Biochemist: The target is a LexA repressor DNA-binding domain-containing protein from Cyanophyceae: MIIEFLKGDAPNFESCTRCQAETYEVVRGMLQERKRVKTSEILARLNLKSTAPYYSRLTHLQEKGYLRWGKAPTQATA

The starting antibody Fv, numbered sequentially along each chain, is: VH: QVQLVQSGAEVKKPGASVKVSCKASGYNITDYNMHWVRQAPGQGLEWIGEFDADDGKANYNEKFKSKATMTVDTSTNTAYMELSSLRSEDTAVYYCASADDWVGPFAFDYWGQGTLVTVSS VL: DIQMTQSPSSLSASVGDRVTITCSASSSVALLYWYQQKPGKAPKLLIYDTSKLESGVPSRFSGSGSGTDYTFTISSLQPEDIATYYCQQNDVDSVTFGQGTKVEIK

This is the structural model for those sequences.
Amino acid sequence: MIIEFLKGDAPNFESCTRCQAETYEVVRGMLQERKRVKTSEILARLNLKSTAPYYSRLTHLQEKGYLRWGKAPTQATA
Amino acid sequence: QVQLVQSGAEVKKPGASVKVSCKASGYNITDYNMHWVRQAPGQGLEWIGEFDADDGKANYNEKFKSKATMTVDTSTNTAYMELSSLRSEDTAVYYCASADDWVGPFAFDYWGQGTLVTVSS
Amino acid sequence: DIQMTQSPSSLSASVGDRVTITCSASSSVALLYWYQQKPGKAPKLLIYDTSKLESGVPSRFSGSGSGTDYTFTISSLQPEDIATYYCQQNDVDSVTFGQGTKVEIK
Repeated sequence: MIIEFLKGDAPNFESCTRCQAETYEVVRGMLQERKRVKTSEILARLNLKSTAPYYSRLTHLQEKGYLRWGKAPTQATA
Repeated sequence: QVQLVQSGAEVKKPGASVKVSCKASGYNITDYNMHWVRQAPGQGLEWIGEFDADDGKANYNEKFKSKATMTVDTSTNTAYMELSSLRSEDTAVYYCASADDWVGPFAFDYWGQGTLVTVSS
Repeated sequence: DIQMTQSPSSLSASVGDRVTITCSASSSVALLYWYQQKPGKAPKLLIYDTSKLESGVPSRFSGSGSGTDYTFTISSLQPEDIATYYCQQNDVDSVTFGQGTKVEIK
């Protein structure tokens, strides 16, 4: 999974919920520190018990133009 | 090039155990979670669980929680799945599959060739 | 767990026909994946992130959808497309596959 952040430093979150804004900043900050971050680490940092609210926030952030997320193409061998 | 090579077919009696191996090459097994998927003859795909070789944690499908035990040997870059208390319903092809489940949802990019486990009374 | 229901369970079509397979989720999912499985082989990823073609996959394959309703299309069926096709999602720490759609040439 790759996340492309489309806003610069200190974005305006006026159109976002508090949870959406928090999710953007937490995930962006973690990926600035490490090339790879586990989903479980993100959930723990956001105090979430499941992936559903996390994925929902990413979807809304993408719809609002804050990020684009998706899997990079790979060469399948099986 | 990434490759997953599984151990050979097994024939077991009910009540026995079996351990299937999945040797990864072309990447370090700590970089991607290893998943296990089974397919009974003529049936669809069924997810068994995943193992994170970096932190040693497994996440099992509830259906398989008491049936399967997943482990990894990082020194040989090999994942294992042990199935216990085998029954005829456990007859299936068992696949290992590698997935990049970092930051979000994932697909299975690489699959082993499958291991047929036959349980006959 | 999210249930994934594929329709139809099987179909038979002629070479050159447009083939459409649907995948319906019991609740909203973010992204969907499509696999092709030929007899005796492991599944092969065709479509990732709902609508993107995996490398080396012919352009006759496509995917679309959002929320609970997803569609996989073969624009012009070829003899080598005889296979079983599966949708897949992962949400709430679980992975579920559709039950599969067997595609045959009539």

All structures and binding changes here are computed predictions, not measurements.

What does heavy-chain D100->I do in CDR-H3?

Structural biologist: D100 forms a salt bridge with target R36. Replacing it is predicted to diminish binding. No reliable pose emerges, perhaps because isoleucine cannot pair with arginine.

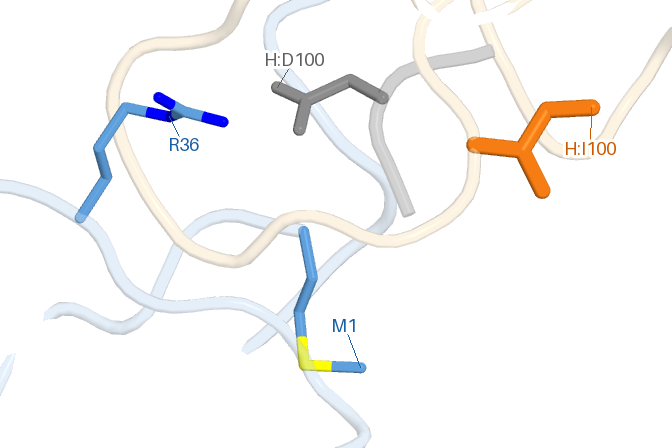
Heavy-chain D100->I near target M1 and R36, with the old side chain gray, the new one orange and target residues blue. Each close-up shows one of several predicted models, with close polar atoms joined by dashes; the text counts only contacts that most of the models share.

Biochemist: And heavy-chain D100->I together with P105->M?

Structural biologist: Alongside D100's salt bridge, P105 packs against target M1, Y55 and W69. Predicted affinity is lower. The pose is again uncertain, so methionine evidently offers no rescue.

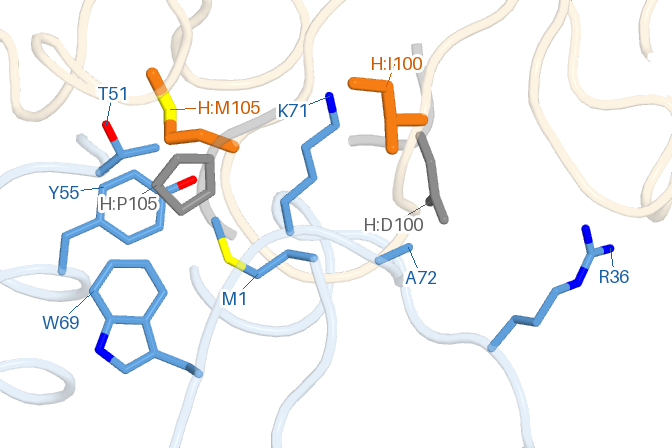
Heavy-chain D100->I and P105->M near target R36, Y55 and W69.

Biochemist: What about heavy-chain N28->F, G104->M and F106->S?

Structural biologist: Only G104 has a steady contact, a backbone hydrogen bond to target T39. This mutant is predicted to boost binding and becomes the template. The pose shifts, and M104 keeps that bond while packing against target M1, Y54 and Y55. F28 makes no steady contact, and S106 grazes target M1. Methionine plausibly fills a hydrophobic patch, though its contribution isn't isolated.

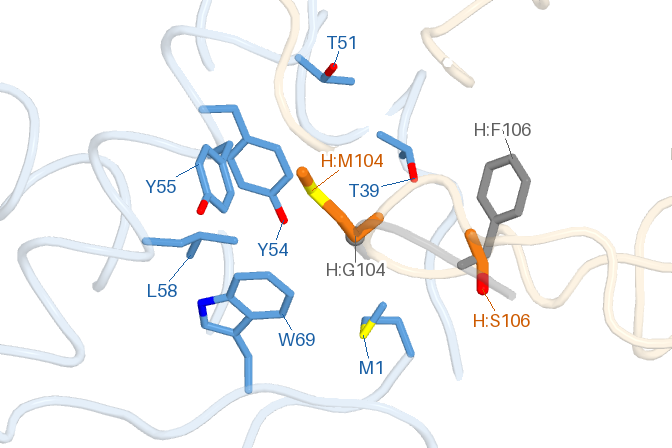
Heavy-chain G104->M and F106->S near target M1, T39, Y54 and Y55.

Biochemist: How do heavy-chain W102->Y and light-chain Y48->G fare?

Structural biologist: W102 lies against target R36, V37 and K38, and framework Y48 against target K71. Predicted affinity increases, and both substitutions enter the template. Y102 keeps the packing and adds hydrogen bonds to target R36 and the M1 backbone. G48 loses its contact, but heavy-chain M104 now reaches target T51 and W69, suggesting a better-seated loop.

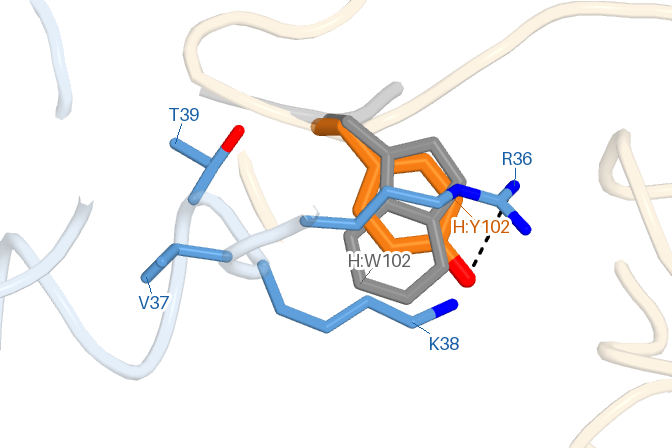
Heavy-chain W102->Y beside target R36, V37 and K38.

Biochemist: Next, heavy-chain N33->Y and D52->E with light-chain L31->W?

Structural biologist: N33 brushes target K38, D52 forms a salt bridge with it, and L31 rests on target Y55 and W69. The combination is predicted to destabilize the complex greatly. Without a dependable pose, crowding by three larger side chains is only a guess.

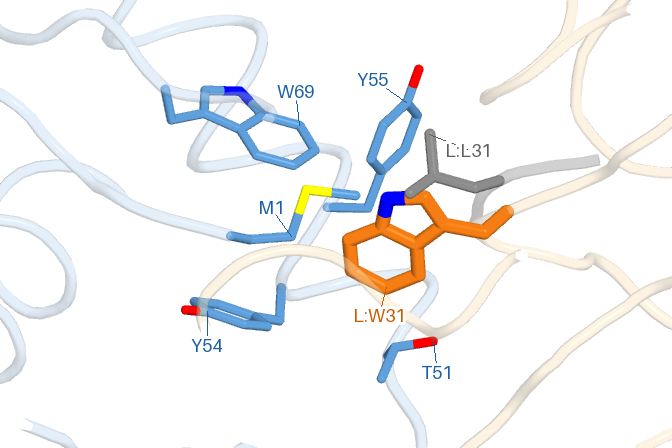
Light-chain L31->W overlaid on the template's pose, near target Y55 and W69.

Biochemist: What if light-chain G48->Y restores the tyrosine?

Structural biologist: G48 has no steady target contact. The reversal is computed to be strongly unfavorable. Tyrosine regains target K71, but heavy-chain D101 loses a backbone bond with target T39, and heavy-chain M104 leaves target T51 and W69. Glycine seemingly gives CDR-H3 room to settle, which matters more than a contact of its own.

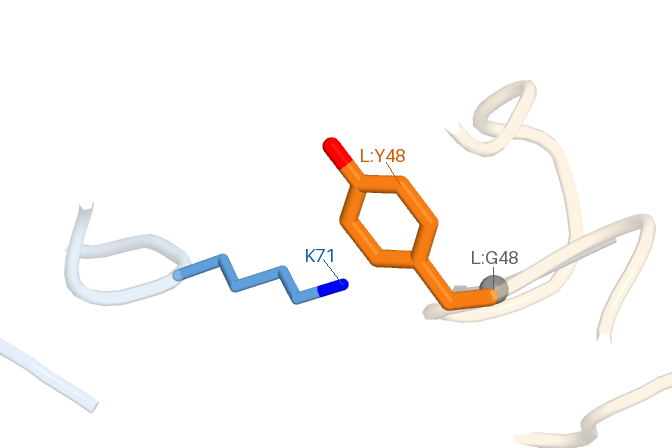
Light-chain G48->Y beside target K71.

Biochemist: And heavy-chain D31->N with Y102->W?

Structural biologist: D31, in CDR-H1, holds target R36 through a salt bridge and a backbone hydrogen bond. Y102 packs along target R36 to K38 and bonds to R36 and M1. Predicted affinity decreases. N31 hydrogen-bonds to target R36 and Q75 but lacks the charge, while W102 keeps only the packing. Either loss could be responsible.

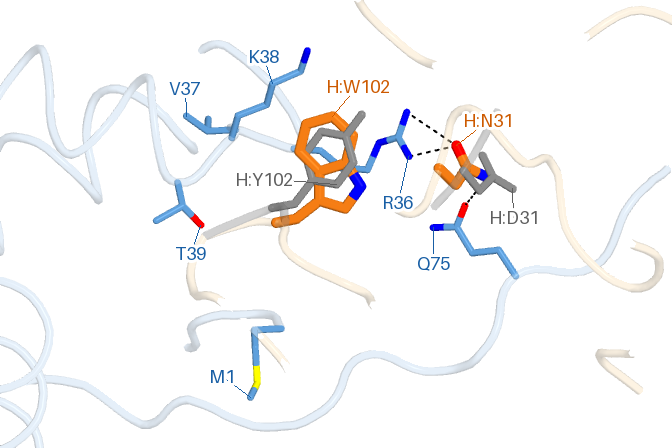
Heavy-chain D31->N and Y102->W near target M1, R36 and Q75.

Biochemist: What about heavy-chain Y102->E alone?

Structural biologist: The tyrosine supplies that same packing and hydrogen bonding. Predicted affinity is much lower, with no trustworthy pose. Although target R36 and K38 are positive, a negative charge apparently cannot replace a ring lying along them.

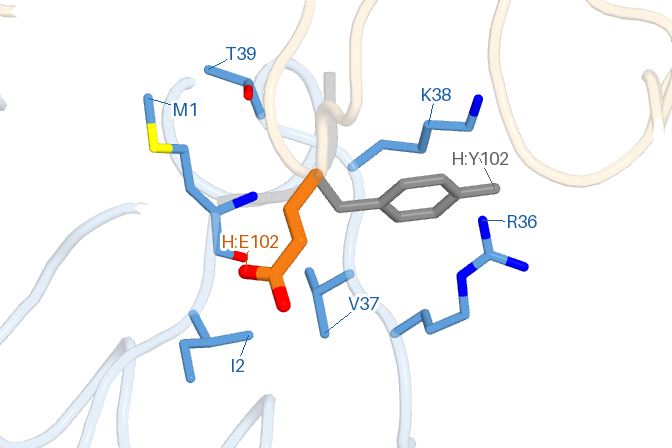
Heavy-chain Y102->E overlaid on the template's pose, near target R36, V37 and K38.

Biochemist: How about heavy-chain N33->A with P105->Q?

Structural biologist: N33 skims target K38, and P105 now sits against target T39 and T51. The pair is predicted to diminish binding sharply. The pose is unresolved; proline's ring may be needed to shape the loop, but N33 could matter too.

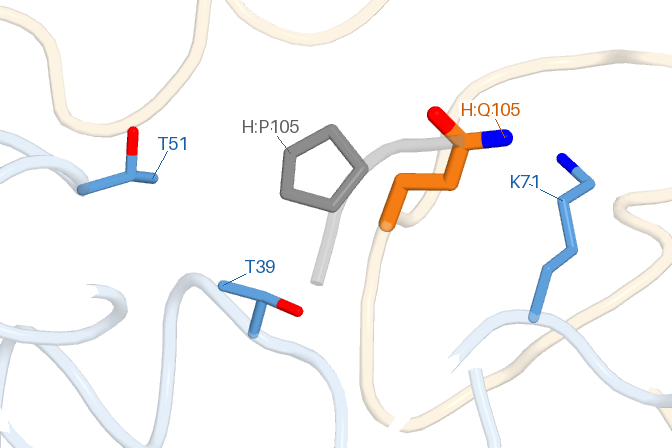
Heavy-chain P105->Q near target T39 and T51.

Biochemist: And heavy-chain S106->A with light-chain D91->G?

Structural biologist: S106 just reaches target M1. D91, in CDR-L3, packs on target S50 and T51 and hydrogen-bonds to T51's side chain and backbone. Predicted affinity decreases steeply. No convincing pose remains, and losing the aspartate's bonds is the likelier, though unproven, cause.

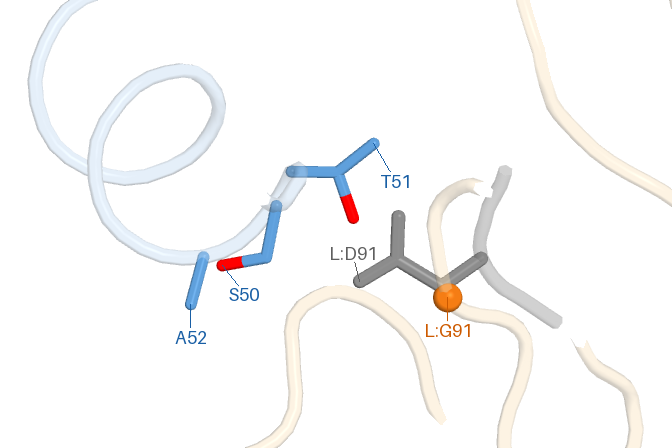
Light-chain D91->G overlaid on the template's pose, near target S50 and T51.

Biochemist: What happens with heavy-chain D31->K, Y102->H and V103->N?

Structural biologist: D31 and Y102 both engage target R36. V103 nestles against target M1, I3 and L31, with backbone bonds to V37 and Y54. This mutant is computed to be highly unfavorable. K31 has no steady contact, H102 keeps only its backbone bond to target M1, and N103 retains only target L31 and V37. Charge repulsion and a polar group in a hydrophobic site may both contribute.

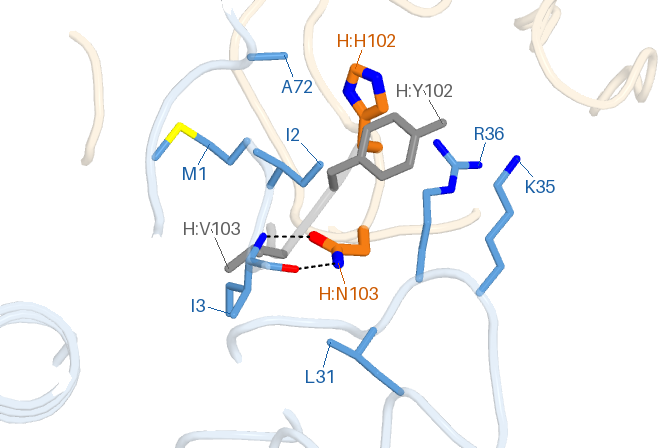
Heavy-chain Y102->H and V103->N near target M1, I3 and R36, with the template overlaid on the new pose.

Biochemist: And light-chain L31->I with V92->D?

Structural biologist: L31, in CDR-L1, contacts target Y55 and W69, while V92 packs against target T39, S40 and L43. Predicted affinity is far lower, and the pose is unreliable. Burying a charge beside target L43 could be costly, as could altering the leucine's shape.

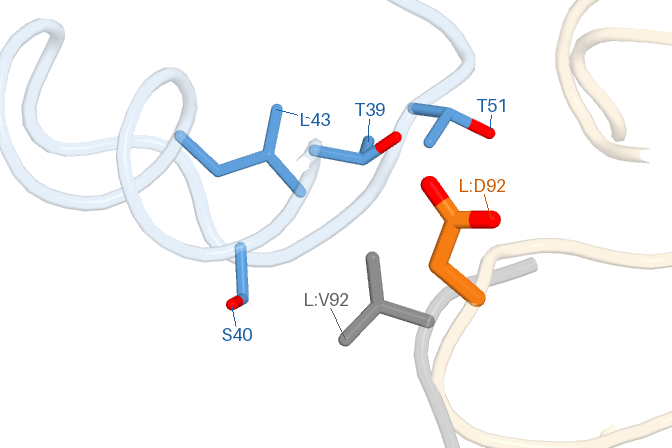
Light-chain V92->D overlaid on the template's pose, near target T39, S40 and L43.

Biochemist: What of heavy-chain T30->R and P105->E with light-chain S28->N?

Structural biologist: T30 has no steady contact, P105 touches target T39 and T51, and S28 grazes target A52. The set is predicted to destabilize the complex severely. No pose is credible. Every mutant lacking P105 has fared poorly, though each also carries other changes.

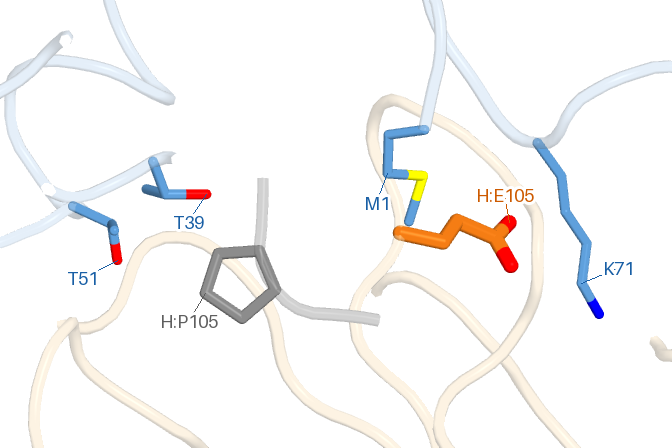
Heavy-chain P105->E overlaid on the template's pose, near target T39 and T51.

Biochemist: How does heavy-chain D54->E behave in CDR-H2?

Structural biologist: D54 makes no steady target contact in this template. Predicted affinity is essentially unchanged, so aspartate stays. Glutamate finds no partner either, and presumably the extra length matters little when the charge is kept.

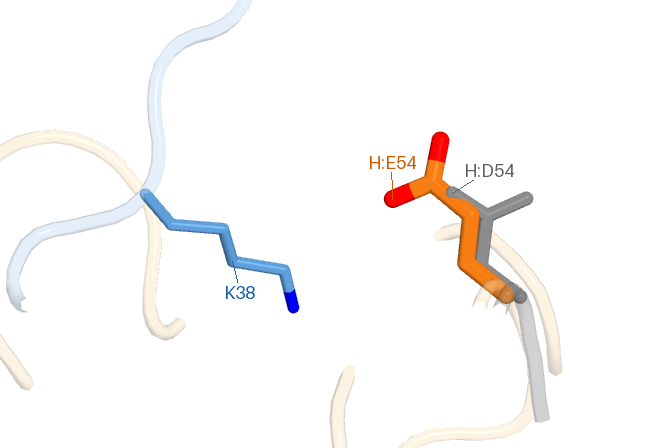
Heavy-chain D54->E near target K38.

Biochemist: And heavy-chain D101->Q?

Structural biologist: D101 hydrogen-bonds to target T39 through its backbone. The substitution is computed to be favorable and joins the template. Q101 keeps those bonds. Heavy-chain D54 and D55 gain salt bridges with target K38, while heavy-chain D31 loses its backbone bond to target R36. Removing one negative charge may let the other aspartates approach the lysine.

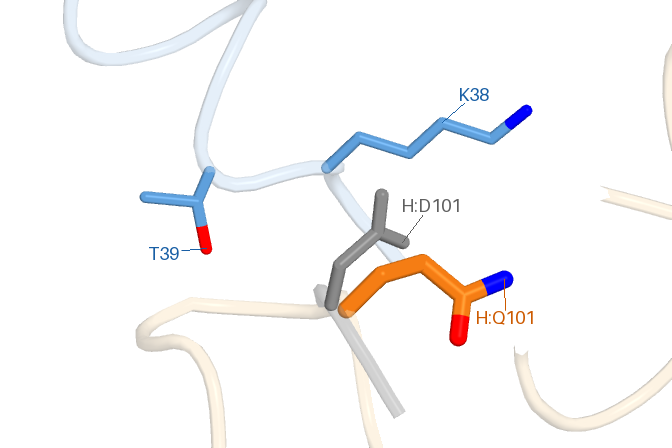
Heavy-chain D101->Q near target K38 and T39.

Biochemist: What about heavy-chain D100->P and Y110->F with light-chain A30->V?

Structural biologist: D100 now hydrogen-bonds to the backbone of target M1, Y110 brushes target T74, and A30 packs on target T51 and Y55. This mutant is predicted to diminish binding greatly. P100 and F110 lack steady contacts, and V30 trades target T51 for A52. The lost hydrogen bond or a loop distorted by proline could explain it.

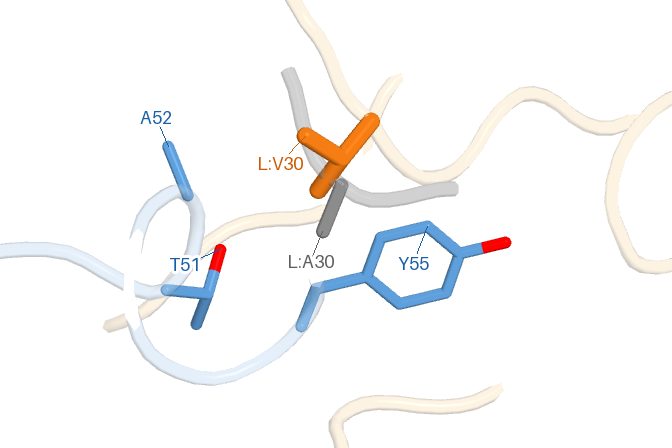
Light-chain A30->V near target T51, A52 and Y55.

Biochemist: And heavy-chain D54->P with Y102->W?

Structural biologist: D54 now pairs with target K38, and Y102 has its packing and its bonds to target M1 and R36. Predicted affinity is lower. P54 loses the salt bridge, and W102 again packs without those bonds. That fits a preference for tyrosine, though neither substitution is isolated.

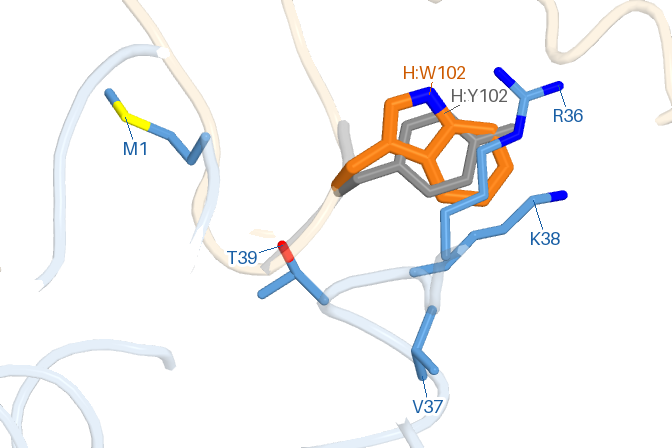
Heavy-chain Y102->W near target M1, R36, V37 and K38.

Biochemist: Which design comes out best overall?

Structural biologist: The one carrying heavy-chain N28->F, D101->Q, W102->Y, G104->M and F106->S with light-chain Y48->G. Its predicted affinity is far higher than at the start, and its modelled interface is confident: VH: QVQLVQSGAEVKKPGASVKVSCKASGYFITDYNMHWVRQAPGQGLEWIGEFDADDGKANYNEKFKSKATMTVDTSTNTAYMELSSLRSEDTAVYYCASADQYVMPSAFDYWGQGTLVTVSS VL: DIQMTQSPSSLSASVGDRVTITCSASSSVALLYWYQQKPGKAPKLLIGDTSKLESGVPSRFSGSGSGTDYTFTISSLQPEDIATYYCQQNDVDSVTFGQGTKVEIK

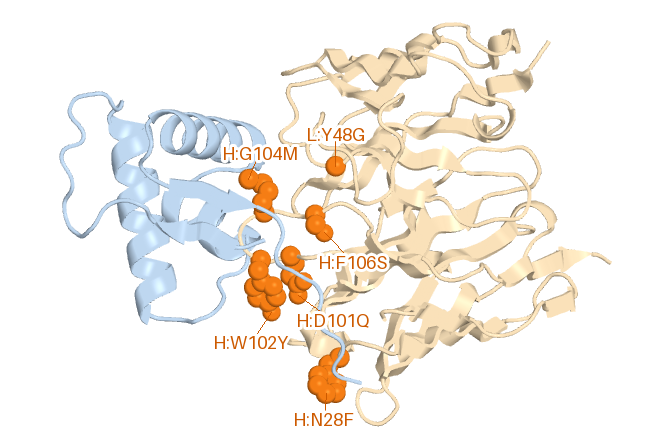
The final complex, with the target pale blue, the binder pale orange and side chains that differ from the start as orange spheres.

Biochemist: So what does this target want from a binder?

Structural biologist: The predictions favor a well-seated CDR-H3 making backbone bonds to target M1, V37 and T39. On the heavy chain, that means neutral Q101, aromatic and hydrogen-bonding Y102, hydrophobic V103 and M104 against the patch around target M1, I3, Y54, Y55 and W69, and probably proline at 105. Heavy-chain aspartates surround this core: D31 meets target R36, D52, D54 and D55 meet K38, D100 meets the M1 backbone, and D109 meets K71.

On the light chain, they favor small A30, hydrophobic L31 and V92, D91 bonded to target T51, and glycine at 48, although only the last is tested alone. The clearest things to avoid are a bulky tyrosine at light-chain 48 and glutamate in place of the ring at heavy-chain 102. More tentatively, the predictions argue against removing aspartates with bonded side chains or putting polar groups at the hydrophobic contacts.